Target, a cyanobacterial maltose/galactoside acetyltransferase domain-containing protein: MMEKTEKQKMLAGELYSYEDPELIAENKQAYRILRKYNLTTEEEQDLRYEIITELFGQVGKKVNIVPPFYCDYGKNIYVGENLFINFGCVILDCNTCSYW

Starting nanobody: QVQLQESGGGTVQPGGSLKLSCSAAPEDAEKFRRTGWFRQAPGQEREFVAGISKAVSRTYYADSVKGRFTISRDNAMNAVYLQMNSVKAEDTAVYYCAAITDVLSRFRLEEIDYWGQGTQVTVSS

Predicted structure:
């Protein structure tokens, strides 16, 4: 008999408050991680992949994302293997986003 | 052979604070992708407490400790710290440092590559 949290509402596609403290904290962490990611160079491919494994909810092998990249949370993004994303991609993951 | 050195355990009153540390030799620590703590009370399964990633210092907490415990990392000392505040009787356990070397592994018991020897934390009046 517990009401849904704002995060649960967001992930269910319902109306929610983006100013909820939990959502704000998750978004700020994602922005901090994205700043580091977007400062990486082409010589730092291993670091890029490692950062993505911390940012996304799931990531498979051979995932390559060319900076700059942006998202709201990161943890709502689930990717499989052999994914290439070119520069300038924006994923607004206010709902679960899966790419296989 | 990888050795994780834990310290800081002891007895603390309910509502008090304690700080645990975990360190390793530099050559071992460079292999770690994630480091954290698990704990085990008598008769219970070993459970995740908190963790931190090397690449971006992303922190992870079990629901039971959120807002009370803070994990941090010191690269210069090759050390990871667990600040335990507002401790409760249910926090009494042996605390184990845990290290992960695979970028795809997470804080699940079967995915931990190295364990410390454990340090006792006892919360009592």
């Amino acid at each position: 008999m517990m009401e849904k949290t704002e995060k649960q509402k967001m992930l269910a596609g319902e109306l929610y408050s983006y100013e909820d403290p939990e959502l704000i904290a998750e978004n700020k962490q994602a922005y901090r991680i994205l700043r580091k990611y977007n400062l990486t160079t082409e010589e730092e491919q291993d670091l890029r992949y490692e950062i993505i494994t911390e940012l996304f909810g799931q990531v498979g092998k051979k995932v390559n994302i060319v900076p700059p990249f942006y998202c709201d949370y990161g943890k709502n993004i689930y990717v499989g293997e052999n994914l290439f994303i070119n520069f300038g991609c924006v994923i607004l993951d206010c709902n679960t986003c899966s790419y296989w | 052979q990888v050795q994780l050195q834990e310290s800081g355990g002891g007895t603390v009153q309910p509502g008090g604070s304690l700080k645990l540390s975990c360190s390793a030799a530099p050559e071992d620590a460079e292999k770690f992708r994630r480091t954290g703590w698990f704990r085990q009370a008598p008769g219970q399964e070993r459970e995740f407490v908190a963790g931190i990633s090397k690449a971006v210092s992303r922190t992870y907490y079990a629901d039971s400790v959120k807002g009370r415990f803070t994990i941090s990392r010191d690269n210069a000392m090759n050390a990871v710290y667990l600040q335990m505040n507002s401790v409760k009787a249910e926090d009494t356990a042996v605390y184990y440092c845990a290290a992960i070397t695979d970028v795809l592994s997470r804080f699940r018991l079967e995915e931990i590559d190295y364990w410390g020897q454990g340090t006792q934390v006892t919360v009592s009046s």

The site is a mostly helical patch around the target's Glu50, Thr53 and Glu54, bordered by Ile33 and loop residues. The binder meets it with all three CDR loops. Numbering is sequential along each chain, with no antibody scheme.

All structures and binding effects here are computed, not measured. Each round makes substitutions in the incumbent, the best binder so far.

## Round 1

Does leucine 104 to glutamine give a tighter or looser binder?

Prediction: Neither; affinity is about the same. In CDR3, leucine only grazes the target, whereas glutamine hydrogen-bonds to target Tyr49 and the Val59 backbone. Binder Val103 loses its backbone bond to target Thr53, perhaps cancelling the gain.

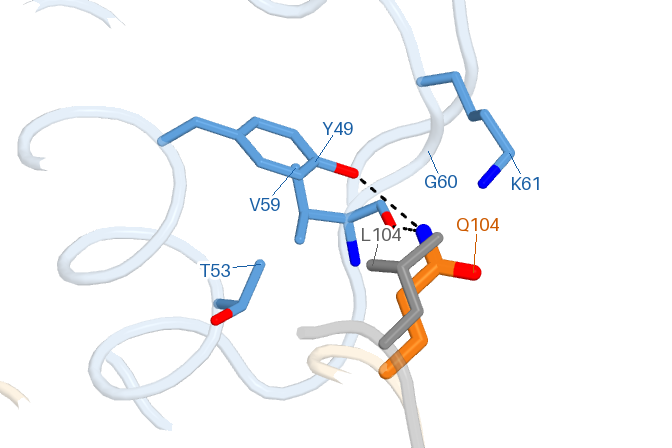
Leucine 104 (old, gray) to glutamine (new, orange), with target Tyr49, Thr53 and Val59 (blue). In every panel, a dashed line is a polar contact in that particular model; some don't hold up in repeat predictions, and the text doesn't count them.

## Round 2

After arginine 34 to lysine, is binding more or less avid?

Prediction: Less avid, it seems. This CDR1 arginine hydrogen-bonds to target Thr53 and forms a salt bridge with Glu54. The variant has no reliable pose, suggesting that charge alone cannot replace arginine's reach and multiple donors.

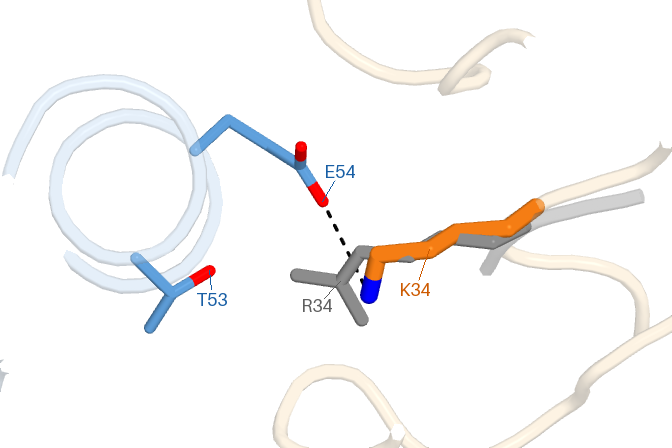
Arginine 34 to lysine, with target Thr53 and Glu54.

## Round 3

Imagine arginine 33 to lysine with arginine 34 to asparagine. How would affinity compare?

Prediction: Far lower. The arginines pair with target Glu50 and Glu54 respectively, and without them the model cannot place the binder confidently. Weaker pairing with this acidic helix is a plausible cause.

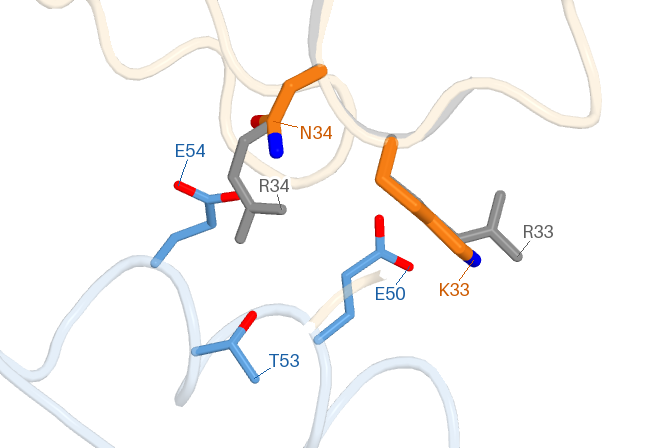
Lys33 and Asn34 overlaid on the earlier pose, with target Glu50, Thr53 and Glu54.

## Round 4

Does serine 53 to glycine tighten or loosen binding?

Prediction: It tightens it, and Gly53 is carried forward. This CDR2 serine rests against target Glu54, which glycine scarcely reaches. The backbones of binder Lys54 and Ala55 now hydrogen-bond to that glutamate, while binder Arg34 and Tyr60 give up their bonds to its side chain. Removing the serine apparently lets the loop cradle the carboxylate.

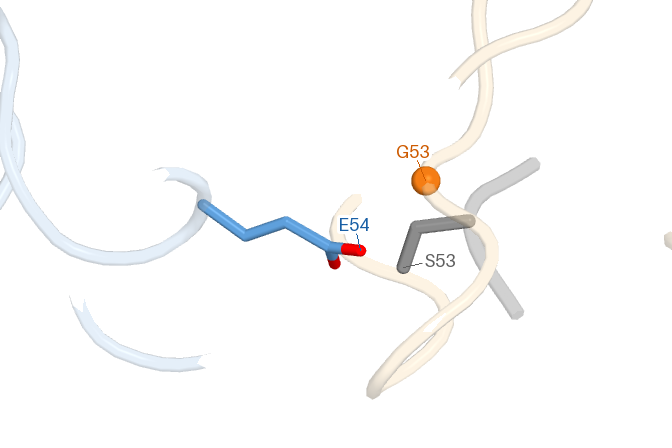
Serine 53 to glycine, with target Glu54.

## Round 5

After lysine 54 to glutamate and arginine 58 to lysine, is binding more or less avid?

Prediction: Much less avid, with no dependable pose. In the incumbent, both CDR2 residues bond to target Glu54 through their backbones, and Arg58 also lies against target Gln29, Ile33 and Lys75. The added acid may repel the target's glutamates, but neither substitution is isolated.

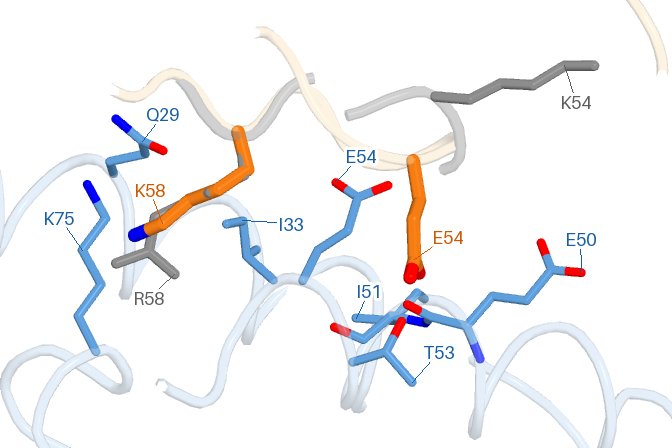
Binder Glu54 and Lys58 overlaid on the earlier pose, with target Ile33, Glu50, Glu54 and Lys75.

## Round 6

Imagine changing only glycine 53 to arginine. How would affinity compare?

Prediction: Far lower, with no trustworthy pose. Glycine sits just within reach of target Glu54. Despite its complementary charge, arginine probably overfills the space this glutamate occupies.

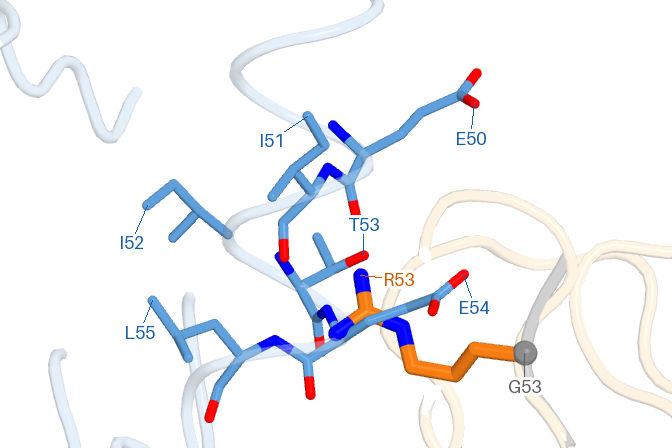
Arg53 overlaid on the earlier pose, with target Glu50, Thr53 and Glu54.

## Round 7

Is the variant with arginine 58 to isoleucine and tyrosine 60 to aspartate tighter or looser?

Prediction: Far looser, and its placement is uncertain. Arginine bonds to the target backbone at Glu54, Leu55 and Tyr73, and tyrosine at Glu54. Either substitution could be responsible, with aspartate bringing negative charge toward an acidic patch.

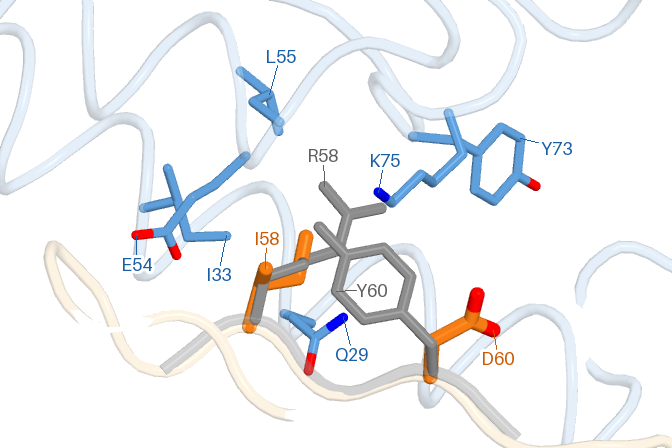
Arginine 58 to isoleucine and tyrosine 60 to aspartate, with target Glu54, Leu55 and Tyr73.

## Round 8

After valine 56 to isoleucine, is binding more or less avid?

Prediction: Less avid, it seems. This CDR2 valine nestles against target Ile33, Lys36, Ile51 and Glu54. Isoleucine reaches target Leu55 but loses Lys36 and a backbone bond to Arg32. The extra carbon may nudge the loop out of a snug hydrophobic seat.

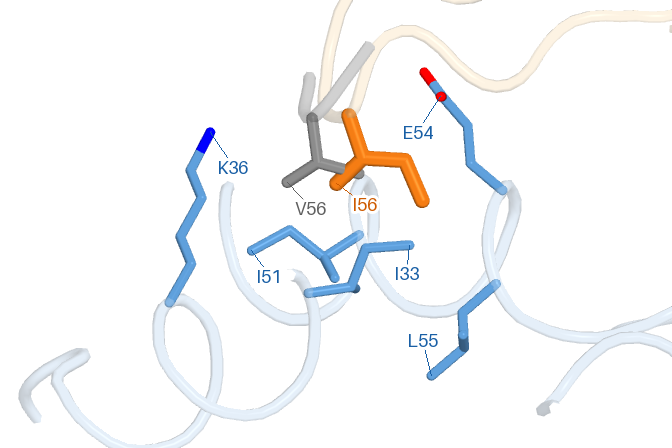
Valine 56 to isoleucine, with target Ile33, Lys36, Ile51 and Leu55.

## Round 9

Imagine serine 57 to threonine with tyrosine 60 to serine. How would affinity compare?

Prediction: Far lower, without a credible pose. Ser57 only brushes target Gln29, Arg32 and Glu54, while Tyr60 bonds to the Glu54 backbone. Threonine's branch could crowd CDR2, or losing the ring could cost support.

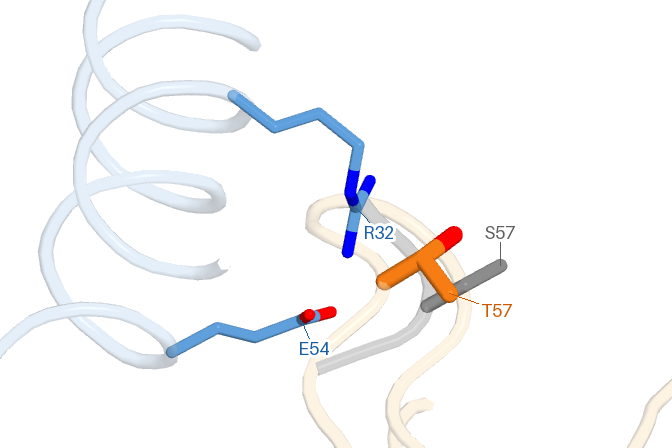
Thr57 overlaid on the earlier pose, with target Arg32 and Glu54.

## Round 10

Do arginine 58 to asparagine and tyrosine 60 to methionine tighten or loosen binding?

Prediction: They loosen it greatly, leaving no reliable pose. Both original side chains bond to the target backbone at Glu54. Rounds 7 and 9 also replace Tyr60, which casts suspicion on losing the ring without proving it.

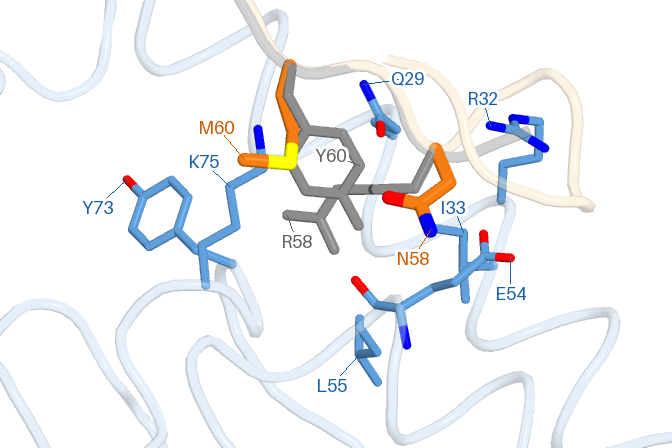
Asn58 and Met60 overlaid on the earlier pose, with target Glu54, Tyr73 and Lys75.

## Round 11

After alanine 55 to valine and leucine 104 to glutamine, is binding more or less avid?

Prediction: More avid, it seems, and both are kept. In CDR2, valine preserves alanine's contact with target Glu50 and backbone bond to Glu54, though not its bond to Lys36. Glutamine still lies against target Lys61 and now bonds to the Val59 backbone. It makes little difference in round 1, but the background has changed, so credit cannot be assigned.

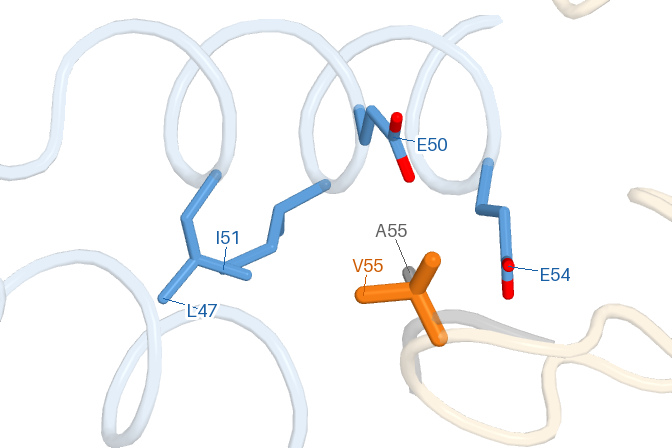
Alanine 55 to valine, with target Leu47, Glu50, Ile51 and Glu54.

## Round 12

Imagine glycine 53 to serine with glutamine 104 to glycine. How would affinity compare?

Prediction: Lower. Serine presses on target Glu54 again, and the backbone bonds from binder Lys54 and Val55 disappear, mirroring round 4. Gly104 also loses glutamine's hold on target Val59 and Lys61, so both may contribute.

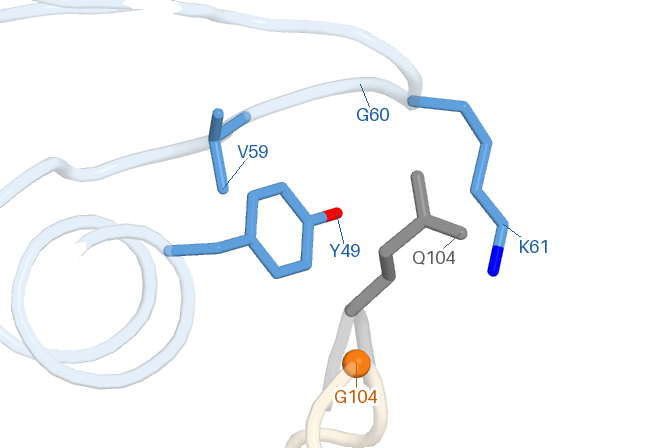
Glutamine 104 to glycine, with target Val59 and Lys61.

## Round 13

Does arginine 58 to alanine give a tighter or looser binder?

Prediction: Tighter, and Ala58 joins the incumbent. Alanine gives up arginine's wide network but keeps its packing and backbone bond with target Glu54, while binder Ser57 gains a backbone bond to target Arg32. Shedding bulk and a positive charge beside target Lys75 may outweigh the lost contacts. Arginine's absence alone therefore seems unlikely to explain rounds 5, 7 and 10.

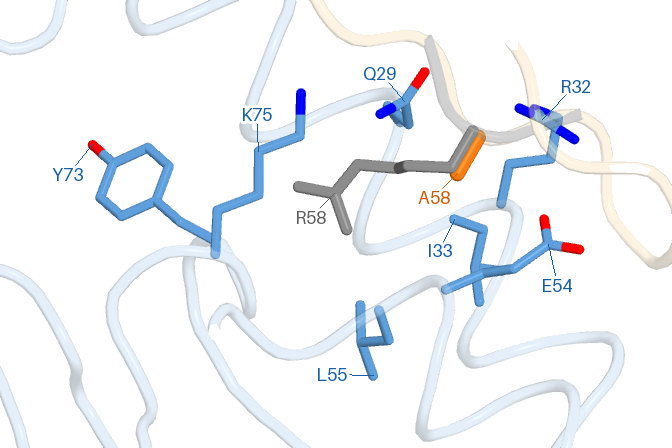
Arginine 58 to alanine, with target Arg32, Glu54 and Lys75.

## Round 14

After serine 105 to lysine, is binding more or less avid?

Prediction: Apparently neither, so serine stays. Neither side chain makes lasting contact with the target from this CDR3 position.

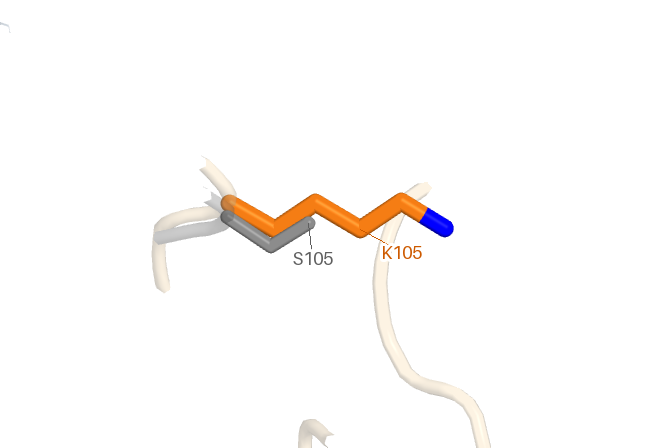
Serine 105 to lysine, with no target residue close enough to show.

## Round 15

Imagine tyrosine 60 to leucine with arginine 106 to leucine. How would affinity compare?

Prediction: Lower. Leu60 merely skims target Gly57, losing tyrosine's contacts with Glu54 and Lys75. In CDR3, Arg106 bonds to the target backbone at Thr53, Phe56 and Gly57, whereas Leu106 just rests on Gly60 and Lys61. Exposed carbonyls probably favor a hydrogen-bond donor, though the two effects cannot be separated.

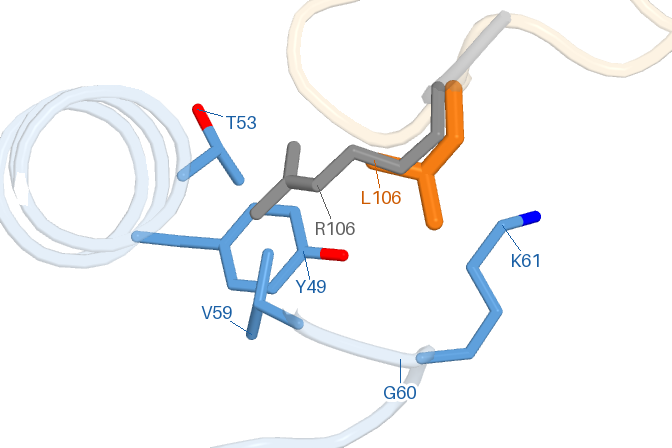
Arginine 106 to leucine, the old binder overlaid on the new pose, with target Thr53, Gly60 and Lys61.

## Round 16

Is the variant with arginine 34 to leucine, glycine 53 to asparagine and tyrosine 60 to aspartate tighter or looser?

Prediction: Far looser, with no convincing pose. It removes side chains that bond to the target backbone at Thr53 and Glu54, and adds bulk beside Glu54. Any of the three could be responsible.

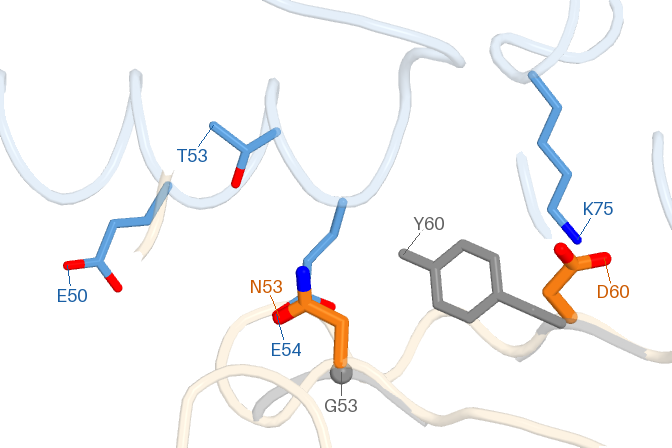
Asn53 and Asp60 overlaid on the earlier pose, with target Thr53, Glu54 and Lys75.

## Round 17

After aspartate 28 to tyrosine, glutamate 30 to aspartate and tyrosine 60 to tryptophan, is binding more or less avid?

Prediction: More avid, it seems, and all three are kept. Tryptophan loses tyrosine's hydrogen bond but lies against target Glu54 and Lys75, and binder Val55 gains contact with target Leu47 and Ile51. CDR1 positions 28 and 30 make no lasting target contact before or after. The broader ring is a plausible contributor, but indirect CDR1 effects remain possible.

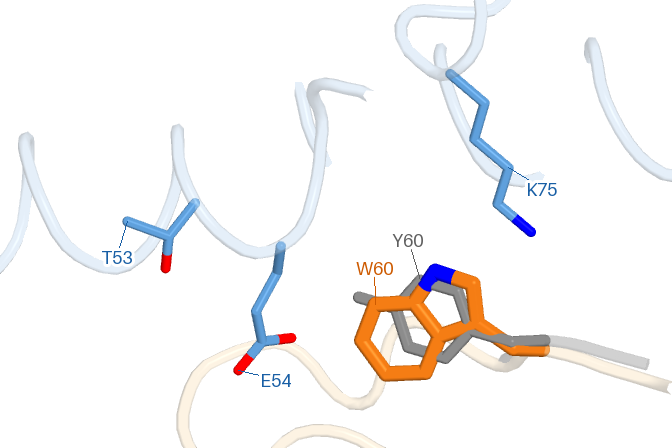
Tyrosine 60 to tryptophan, with target Thr53, Glu54 and Lys75.

## What the target wants

The round 17 design is the best overall, predicted to bind far better than the start: QVQLQESGGGTVQPGGSLKLSCSAAPEYADKFRRTGWFRQAPGQEREFVAGIGKVVSATWYADSVKGRFTISRDNAMNAVYLQMNSVKAEDTAVYYCAAITDVQSRFRLEEIDYWGQGTQVTVSS

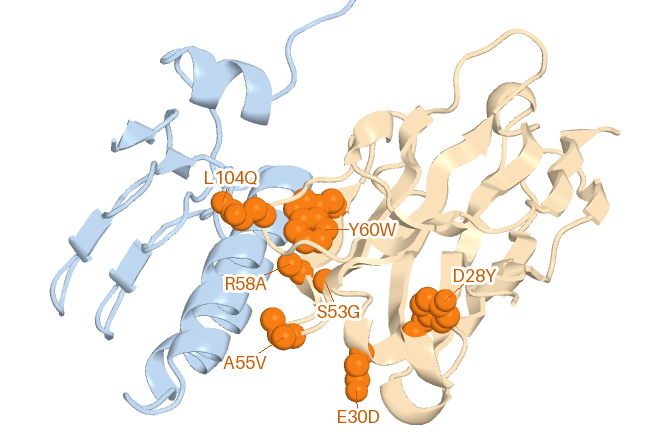
The final complex, target pale blue and binder pale orange, with side chains that differ from the start as orange spheres.

The predictions favor a CDR2 whose backbone, from binder positions 54 to 58, wraps target Glu54. That arrangement suits glycine at 53, alanine at 58 and valine at 56, against target Ile33 and Ile51. Valine at 55, an aromatic ring at 60 and glutamine at 104 accompany gains, though only in combinations.

Around this core, the modelled interface uses binder Arg33 for target Glu50, Arg34 for target Thr53, and Arg106 for the backbone from target Thr53 to Gly57. Only Arg34 is tested alone.

The predictions argue against added bulk at binder positions 53 and 56 and against replacing Arg34, even with lysine. More tentatively, they disfavor new acids in CDR2 and nonaromatic residues at 60.